The target is a DUF2835 family protein from Gammaproteobacteria.

Target sequence: MSNPGPAVSSIDVRLSIPAQEYLRLYQSGVANVSAVAVDGRRVQFPSRALRPFVTHQGVVGMFRLYLDEDNRLVNLVRV

Starting nanobody, numbered sequentially along its chain: QVQLQESGGGLVQAGGSLRLSCAASGSITNILAMTWYRQAPGKQREWVATMLDFGGSDYASSVEGRFTLSRDNAKNTVYLQMNSLKPEDTAVYYCNLDTHTDDYWGQGTQVTVSS

Structure prediction before any mutation:
């Protein structure tokens, strides 16, 4: 798997993953999270990208995904 | 860099108990989750139990009520207390420590339960 290239687009998603649901990622070994973006598109990105944002409330907030031209995740930030 | 060392495995009769330990060699910060997995010969690795750093834990239905996760922050050690062991619990048990940035695996420790 090659590293992503430079970011050429971004997509905003609202996430509301309770801590109990986040715990299931360890149970199933799921590598990716699927979400529906603000603009209605379905996006999929690596679950490990959420690590910096996990709290006792799970993962809650608005996030911006920066994508390369192959739609690979370059960066994920809270906005 | 954190390195994990599992211990406490061995041979035990059915109905017995073992306590597995998973010790980290460095300072542990940013702990998110501590998980045990197991793998028996010829089977896929299966999830056993996870404990989140800020509370909350869950167990596979096959071990719930018999296995208990705990941790000792002073010793940077996670424990799996295994009671009422059955032959089907025989496996190599692996510790995984997930942080906000990285995860770490131990080498595994063998548990063998004889009838």
């Amino acid at each position: 798997m090659s590293n992503p290239g430079p970011a050429v687009s971004s997509i905003d998603v609202r996430l509301s993953i309770p801590a109990q649901e986040y715990l299931r990622l360890y149970q199933s070994g799921v590598a990716n999270v699927s979400a529906v973006a603000v603009d209605g598109r379905r996006v999929q990105f690596p679950s490990r990208a959420l690590r910096p944002f996990v709290t006792h409330q799970g993962v809650v907030g608005m996030f911006r995904l920066y994508l390369d031209e192959d739609n690979r995740l370059v960066n994920l930030v809270r906005v | 860099q954190v390195q994990l060392q599992e211990s406490g495995g061995g041979l035990v009769q059915a109905g017995g108990s073992l306590r597995l330990s998973c010790a980290a060699s460095g300072s542990i910060t940013n702990i998110l989750a501590m998980t045990w997995y197991r793998q028996a010969p010829g089977k896929q690795r299966e999830w056993v139990a996870t404990m989140l750093d800020f509370g909350g834990s869950d167990y596979a239905s096959s071990v719930e009520g018999r296995f208990t996760l705990s941790r000792d922050n002073a010793k940077n050690t996670v424990y799996l207390q295994m009671n009422s062991l059955k032959p089907e619990d025989t496996a190599v048990y692996y510790c995984n420590l997930d942080t906000h940035t990285d995860d770490y695996w131990g080498q595994g420790t063998q548990v063998t339960v004889s009838s």

All structures and outcomes here are computed rather than measured, with each effect resting on how a structure prediction model scores the interface.

## Trial 1: T50->N

The substitution T50->N, in CDR2 of the nanobody, is predicted to impair binding severely. In the starting design, T50 rests against target residues L23 and Y26, both in a helix. With asparagine, the model cannot place the nanobody on the target with confidence, so there are no new contacts to compare.

Threonine is compact and branched, with a methyl group that suits a leucine side chain and an aromatic ring. Asparagine replaces that shape with a polar amide, which probably fits poorly against this nonpolar surface. The starting design remains the current lead.

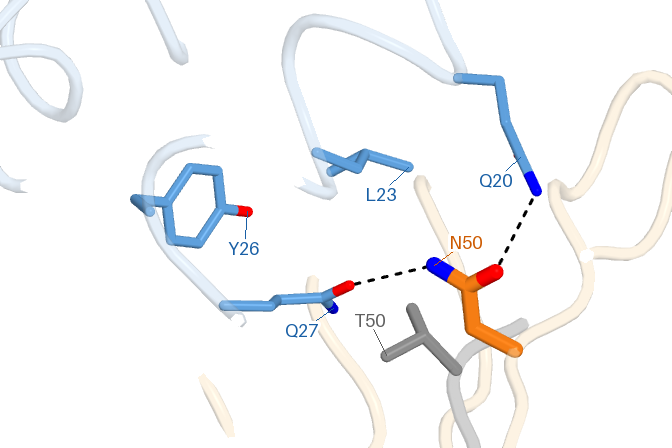
T50->N beside target L23, Y26 and Q27, with the old side chain in gray, the new one in orange and target residues in blue. Here and below, any dashes link polar atoms that lie close in one sampled model; the text goes by what most predictions agree on, which may be fewer bonds.

## Trial 2: L52->H

With L52->H, also in CDR2, predicted affinity is much lower. The binder's L52 lies against target L23, a simple hydrophobic pairing of two leucines, whereas the histidine variant yields no reliable complex.

Histidine is flat and polar, and its ring nitrogens need hydrogen-bond partners that a leucine side chain cannot supply. As in the previous trial, added polarity next to target L23 is a plausible cause of the loss. L52 stays.

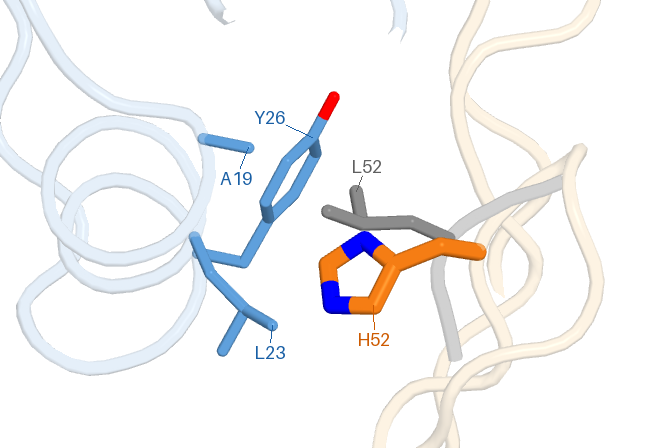
L52->H, with the variant laid onto the earlier design's pose, near target A19, L23 and Y26.

## Trial 3: L32->G

Making L32->G in CDR1 gives a far poorer predicted binder. The leucine reaches three target residues, Y22, R51 and V54, spanning two helices and a loop. Once it is gone, the binding pose becomes uncertain.

Glycine has no side chain to fill the space among these residues, and it also makes the backbone more flexible. Either effect could contribute, though the loss of such a well-connected side chain is the simpler reading. The substitution is discarded.

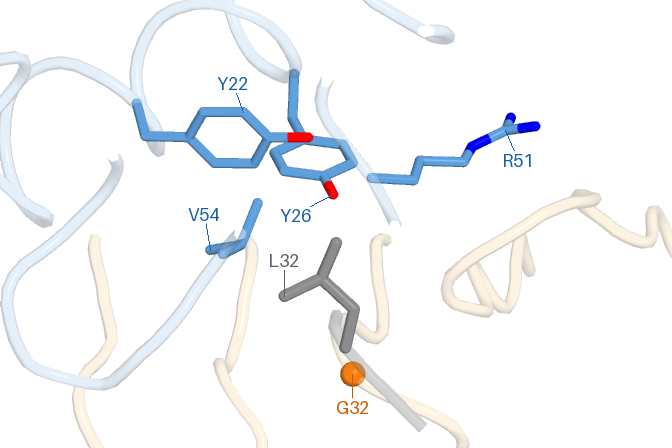
L32->G, superimposed on the earlier design's pose, with target Y22, Y26, R51 and V54.

## Trial 4: T101->E

The CDR3 substitution T101->E leaves predicted affinity about the same. T101 hydrogen-bonds to target R51 through its own backbone, and E101 does likewise.

A backbone contact can survive a change of side chain, which probably explains the tolerance. Glutamate near an arginine might seem to promise a salt bridge, but none appears in the model. The current lead keeps T101.

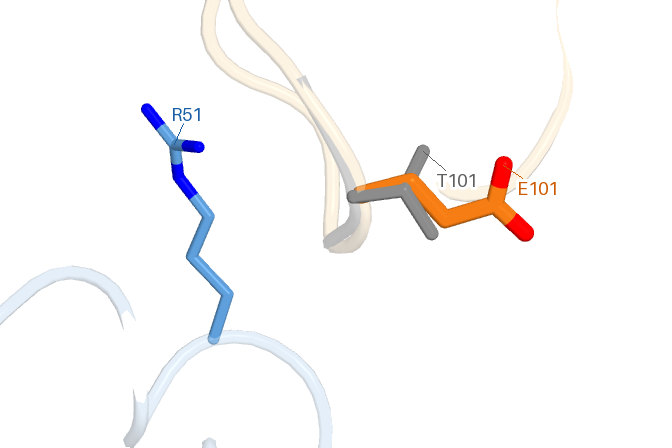
T101->E next to target R51.

## Trial 5: G56->L

G56->L, in CDR2, is predicted to improve binding. The glycine only grazes target L23, while leucine settles against A19, Q20 and L23 along one face of the target helix. The binder's F54 also gains contact with A19.

Some contacts are given up: binder F54 and H100 both leave target V54, and binder D103 loses its salt bridge to target R51. The added hydrophobic packing on the helix seems to outweigh these losses. A glycine beside nonpolar target surface can mark room for a side chain. This variant becomes the current lead.

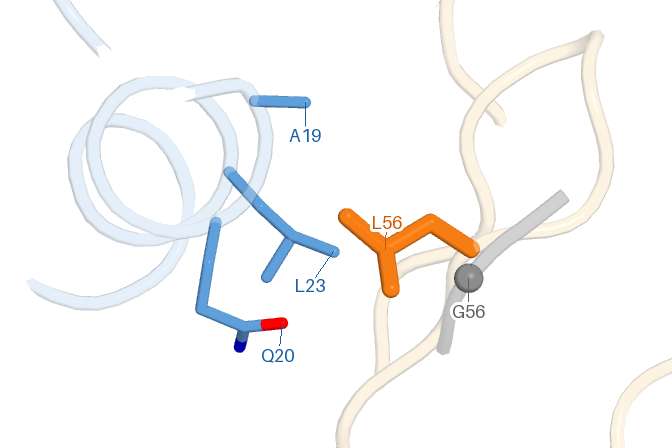
G56->L alongside target A19, Q20 and L23.

## Trial 6: A33->R

Introducing A33->R in CDR1 is expected to reduce affinity sharply. The small methyl group of A33 sits against target Y26, and the arginine variant has no dependable docked structure.

Arginine can interact well with aromatic rings, but it needs space and a favorable environment for its charge. A site where alanine already reaches the target probably offers too little room. The current lead, carrying L56, retains A33.

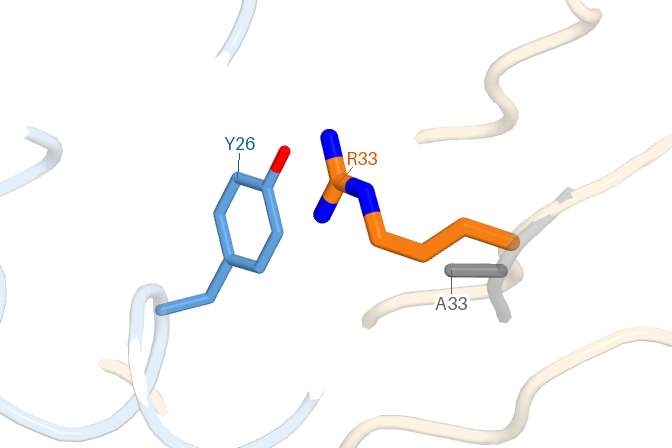
A33->R beside target Y26.

## Trial 7: T99->S

T99->S, in CDR3, makes no appreciable difference to predicted binding. Both the threonine and the serine have only marginal contact with target R51.

The substitution keeps the hydroxyl and removes a methyl group that apparently does little at the interface. It is not carried forward.

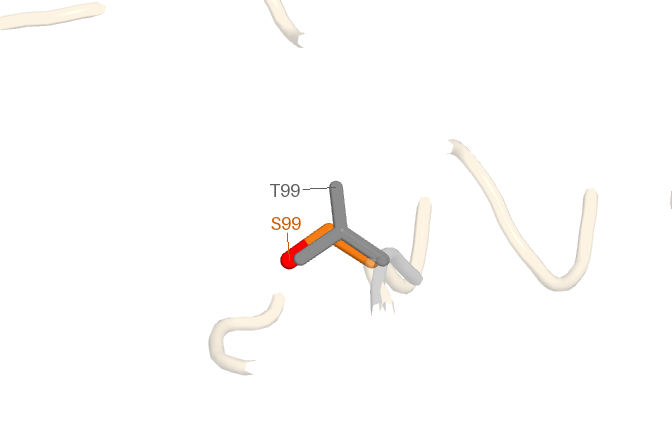
T99->S, with no target residue close enough to be drawn.

## Trial 8: L56->S

The variant with L56->S is inferior by the score. Where leucine lies snugly against target A19, Q20 and L23, serine scarcely reaches them. Two neighboring contacts also disappear, those of binder F54 with target A19 and binder D58 with target L23.

This largely undoes the packing gained in trial 5. Together, the glycine and serine results suggest that position 56 needs enough nonpolar bulk to cover the helix. L56 is kept.

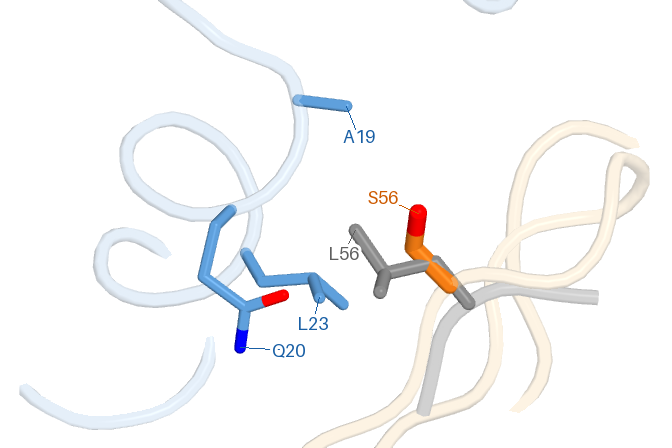
L56->S with target A19, Q20 and L23.

## Trial 9: D103->R

After the charge reversal D103->R in CDR3, predicted affinity is higher. D103 has had little contact with target R51 since trial 5, so there is no salt bridge left to lose. The new arginine, however, places a positive charge close to R51, which would ordinarily be unfavorable.

Elsewhere, binder L52 gains contact with target Y22 and binder D98 now packs against target R51, while the backbone hydrogen bond from binder T101 to R51 is lost. The benefit may come from this rearrangement, since the contacts of R103 itself do not explain it. The design with L56 and R103 becomes the current lead.

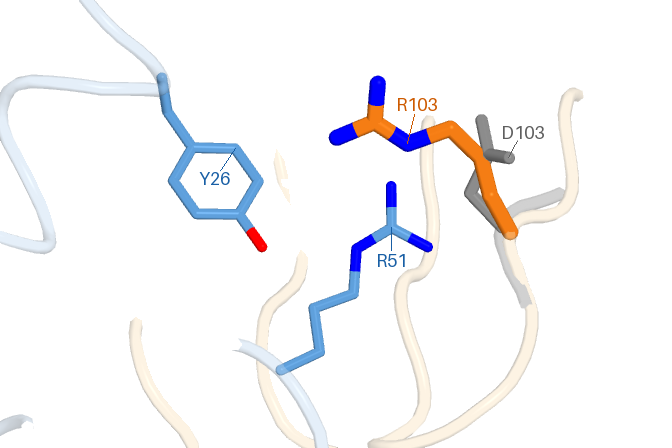
D103->R near target Y26 and R51.

## Trial 10: L32->M

L32->M yields a much poorer predicted binder. Methionine keeps the leucine's contacts with target Y22, R51 and V54 and adds one with Y26. The only contact lost is between binder L52 and target Y22.

These changes do not readily account for so large a drop. The longer, more flexible side chain may crowd the site, but that is conjecture. Touching more target residues evidently does not guarantee a better prediction, and the current lead is unchanged.

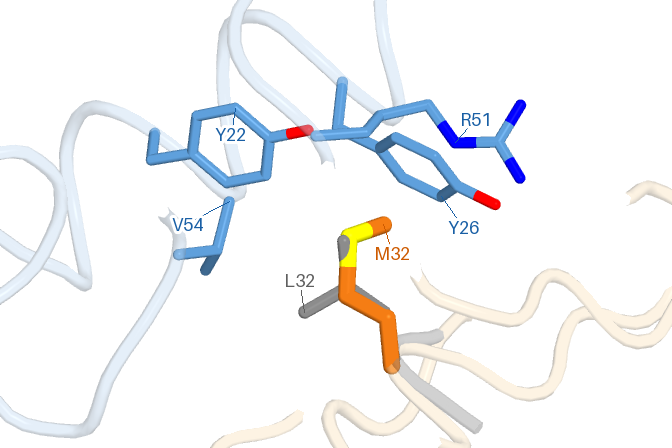
L32->M among target Y22, Y26, R51 and V54.

## Trial 11: L32->V

At the same position, L32->V is expected to enhance affinity. Valine still rests on target R51 and V54 but no longer reaches Y22. In CDR3, the backbones of T99 and D102 each gain a hydrogen bond to target R51. Meanwhile, framework residue Y37 loses its hydrogen bond to the backbone of target Y26, binder L56 leaves target Q20, and binder D58 leaves target L23.

A shorter side chain may let CDR3 settle more favorably around R51. Taken with glycine and methionine, the result suggests that position 32 needs a hydrophobic side chain, preferably a compact one. V32 joins L56 and R103 in the current lead.

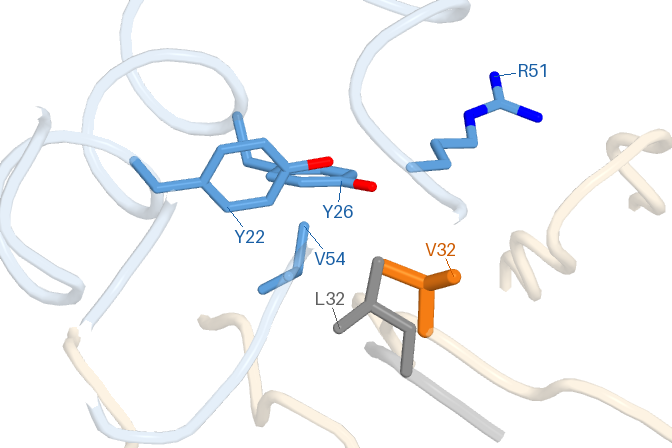
L32->V with target Y22, Y26, R51 and V54.

## Trial 12: T50->Y

Predicted affinity falls far below that of the current lead with T50->Y. Threonine still lies against target L23 and Y26, while the tyrosine variant cannot be positioned with confidence.

An aromatic ring might look like a good partner for those residues, but it probably needs more room than the site provides. With asparagine also faring badly, the position appears to be selective for a small, partly nonpolar side chain. T50 stays.

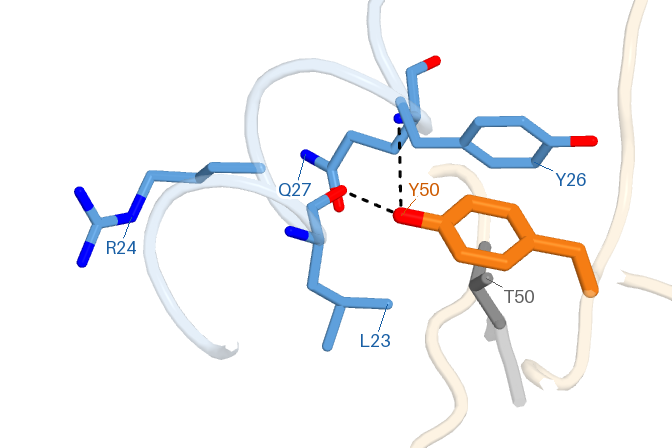
T50->Y near target L23, R24, Y26 and Q27.

## Trial 13: L56->F

L56->F is predicted to impair binding. In the current lead, leucine contacts target A19 and L23. Phenylalanine keeps both and adds Q20, and binder Y37 regains its hydrogen bond to the backbone of target Y26.

The contacts alone do not explain the decline. Perhaps the rigid, flat ring matches the helix surface less well than a branched aliphatic chain. Leucine compares favorably with both smaller and larger residues here, and it is retained.

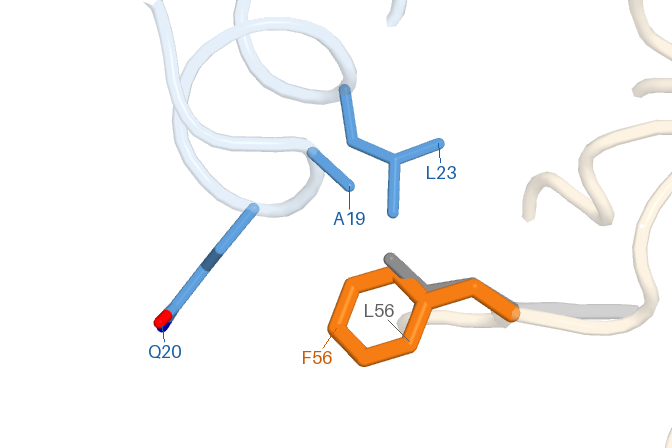
L56->F against target A19, Q20 and L23.

## Trial 14: H100->Y

With H100->Y in CDR3, the score is essentially level with that of the current lead. H100 by now rests on target P52, and tyrosine does the same.

Both side chains offer a flat ring to the proline, a common pairing in proteins, which may be why they are interchangeable here. H100 remains in place.

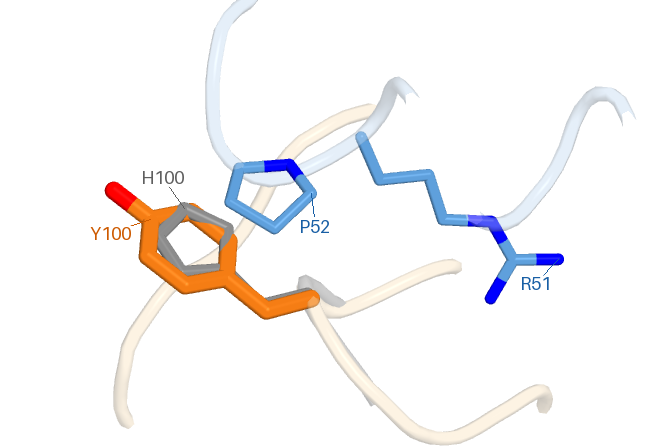
H100->Y beside target R51 and P52.

## Trial 15: D58->S

The CDR2 substitution D58->S is about neutral for predicted affinity. In the current lead, aspartate hydrogen-bonds to target Q20. Serine gives up that bond and makes contact with target L23 instead.

The two interactions may be of similar value, or neither may matter much, since a hydrogen bond that competes with water often contributes little. D58 is kept.

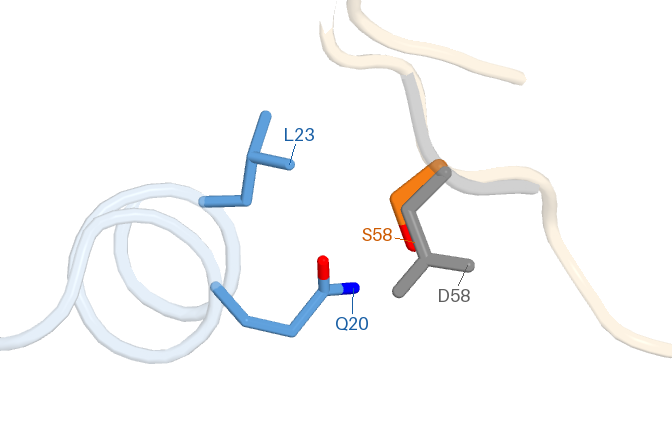
D58->S near target Q20 and L23.

## Trial 16: T35->E

The T35->E variant, altered in CDR1, is markedly inferior by the score. Threonine only brushes target Y26, whereas glutamate packs against it. The surrounding contacts shift as well. Binder V32 trades target V54 for Y26, binder F54 gains target V54, and binder L56 gains target Q20. Framework residue W47 loses contact with target Y26, and binder D58 loses its hydrogen bond to target Q20.

The glutamate forms no salt bridge or hydrogen bond with the target. Pressing an unpaired charge against the tyrosine is probably costly, and the added length may disturb the nearby packing. The current lead keeps T35.

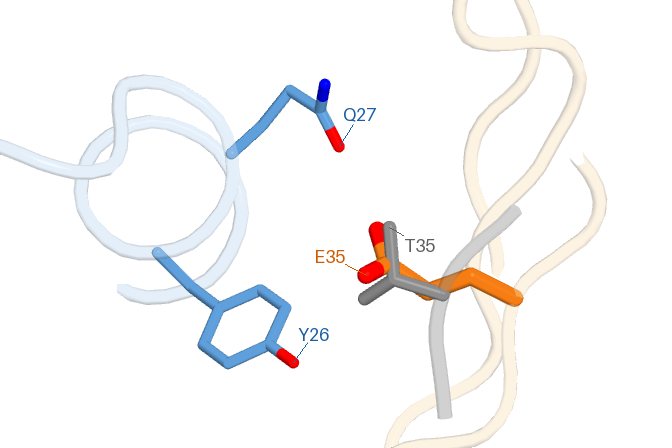
T35->E beside target Y26 and Q27.

## Trial 17: S57->R

S57->R, in CDR2, has little effect on predicted binding. Neither residue makes more than slight contact with target L23, although the neighboring binder residue D58 gains contact with it.

Tolerance of such a large, charged replacement suggests that this side chain points mostly toward solvent, unlike that of position 56 next door. The substitution is not adopted.

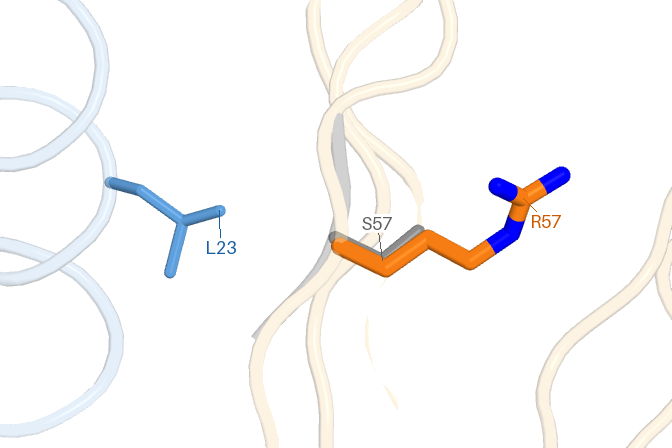
S57->R near target L23.

## Trial 18: D98->I

Making D98->I in CDR3 is expected to reduce affinity greatly. The aspartate hydrogen-bonds to target Y26, forms a salt bridge with target R51 and packs against both. With isoleucine, no trustworthy pose emerges.

Isoleucine can supply neither polar interaction, and their loss is the likely cause. In contrast to the glutamate at position 35, this acidic side chain has partners placed to receive it. D98 stays.

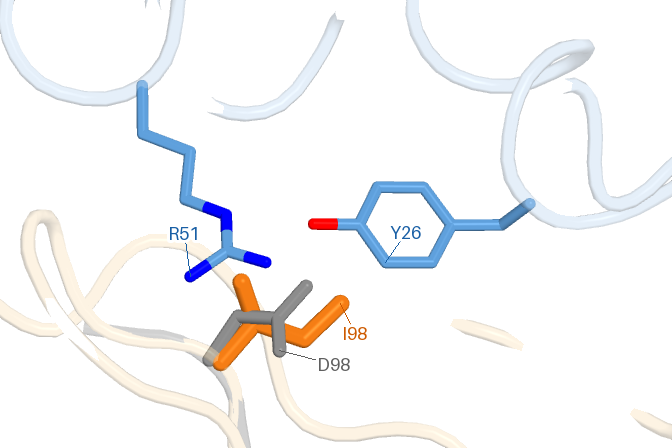
D98->I, overlaid on the earlier design's pose, with target Y26 and R51.

## What the predictions favor

The best design is the lead from trial 11, carrying L32->V, G56->L and D103->R. It is a far better predicted binder than the starting nanobody, and its interface is modelled with confidence.

Final sequence: QVQLQESGGGLVQAGGSLRLSCAASGSITNIVAMTWYRQAPGKQREWVATMLDFGLSDYASSVEGRFTLSRDNAKNTVYLQMNSLKPEDTAVYYCNLDTHTDRYWGQGTQVTVSS

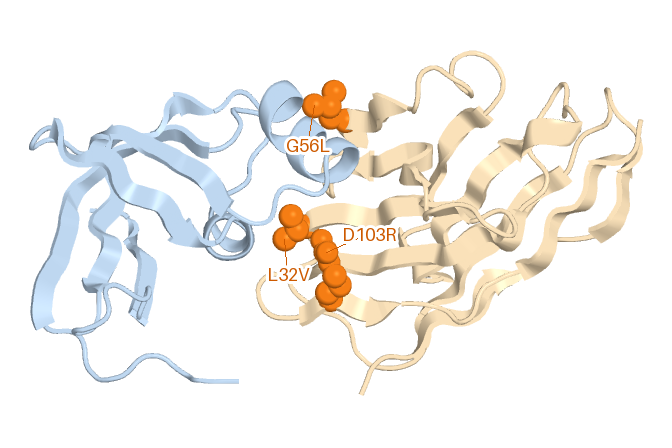
The whole final complex, with the target in pale blue, the binder in pale orange and the side chains that differ from the start as orange spheres.

Along the target helix bearing A19, Y22, L23 and Y26, the predictions favor closely fitted, largely nonpolar packing. The binder supplies small side chains at A33 and T50, leucines at 52 and 56, and framework W47 against target Y26 and Q27. Binder F54 extends this surface to target T55 and H56, though neither it nor W47 is tested by substitution.

Around target R51, the predictions favor an aspartate at binder position 98, where it can engage both R51 and Y26, supported by hydrogen bonds from the CDR3 backbone. A compact valine at binder position 32 covers target R51 and V54, and either histidine or tyrosine at 100 suits target P52. Arginine is preferred to aspartate at binder position 103, for reasons that remain unclear. Binder positions 57, 58, 99 and 101 each tolerate the substitution tried, without gain.

The changes to avoid in the binder are polar replacements at 50 and 52 beside target L23, bulk at 33 and 50, an unpaired charge against target Y26, and loss of the carboxylate at 98. At positions 32 and 56, both very small residues and long or aromatic ones fare poorly among those tried, so the predictions favor a branched aliphatic side chain sized to each site.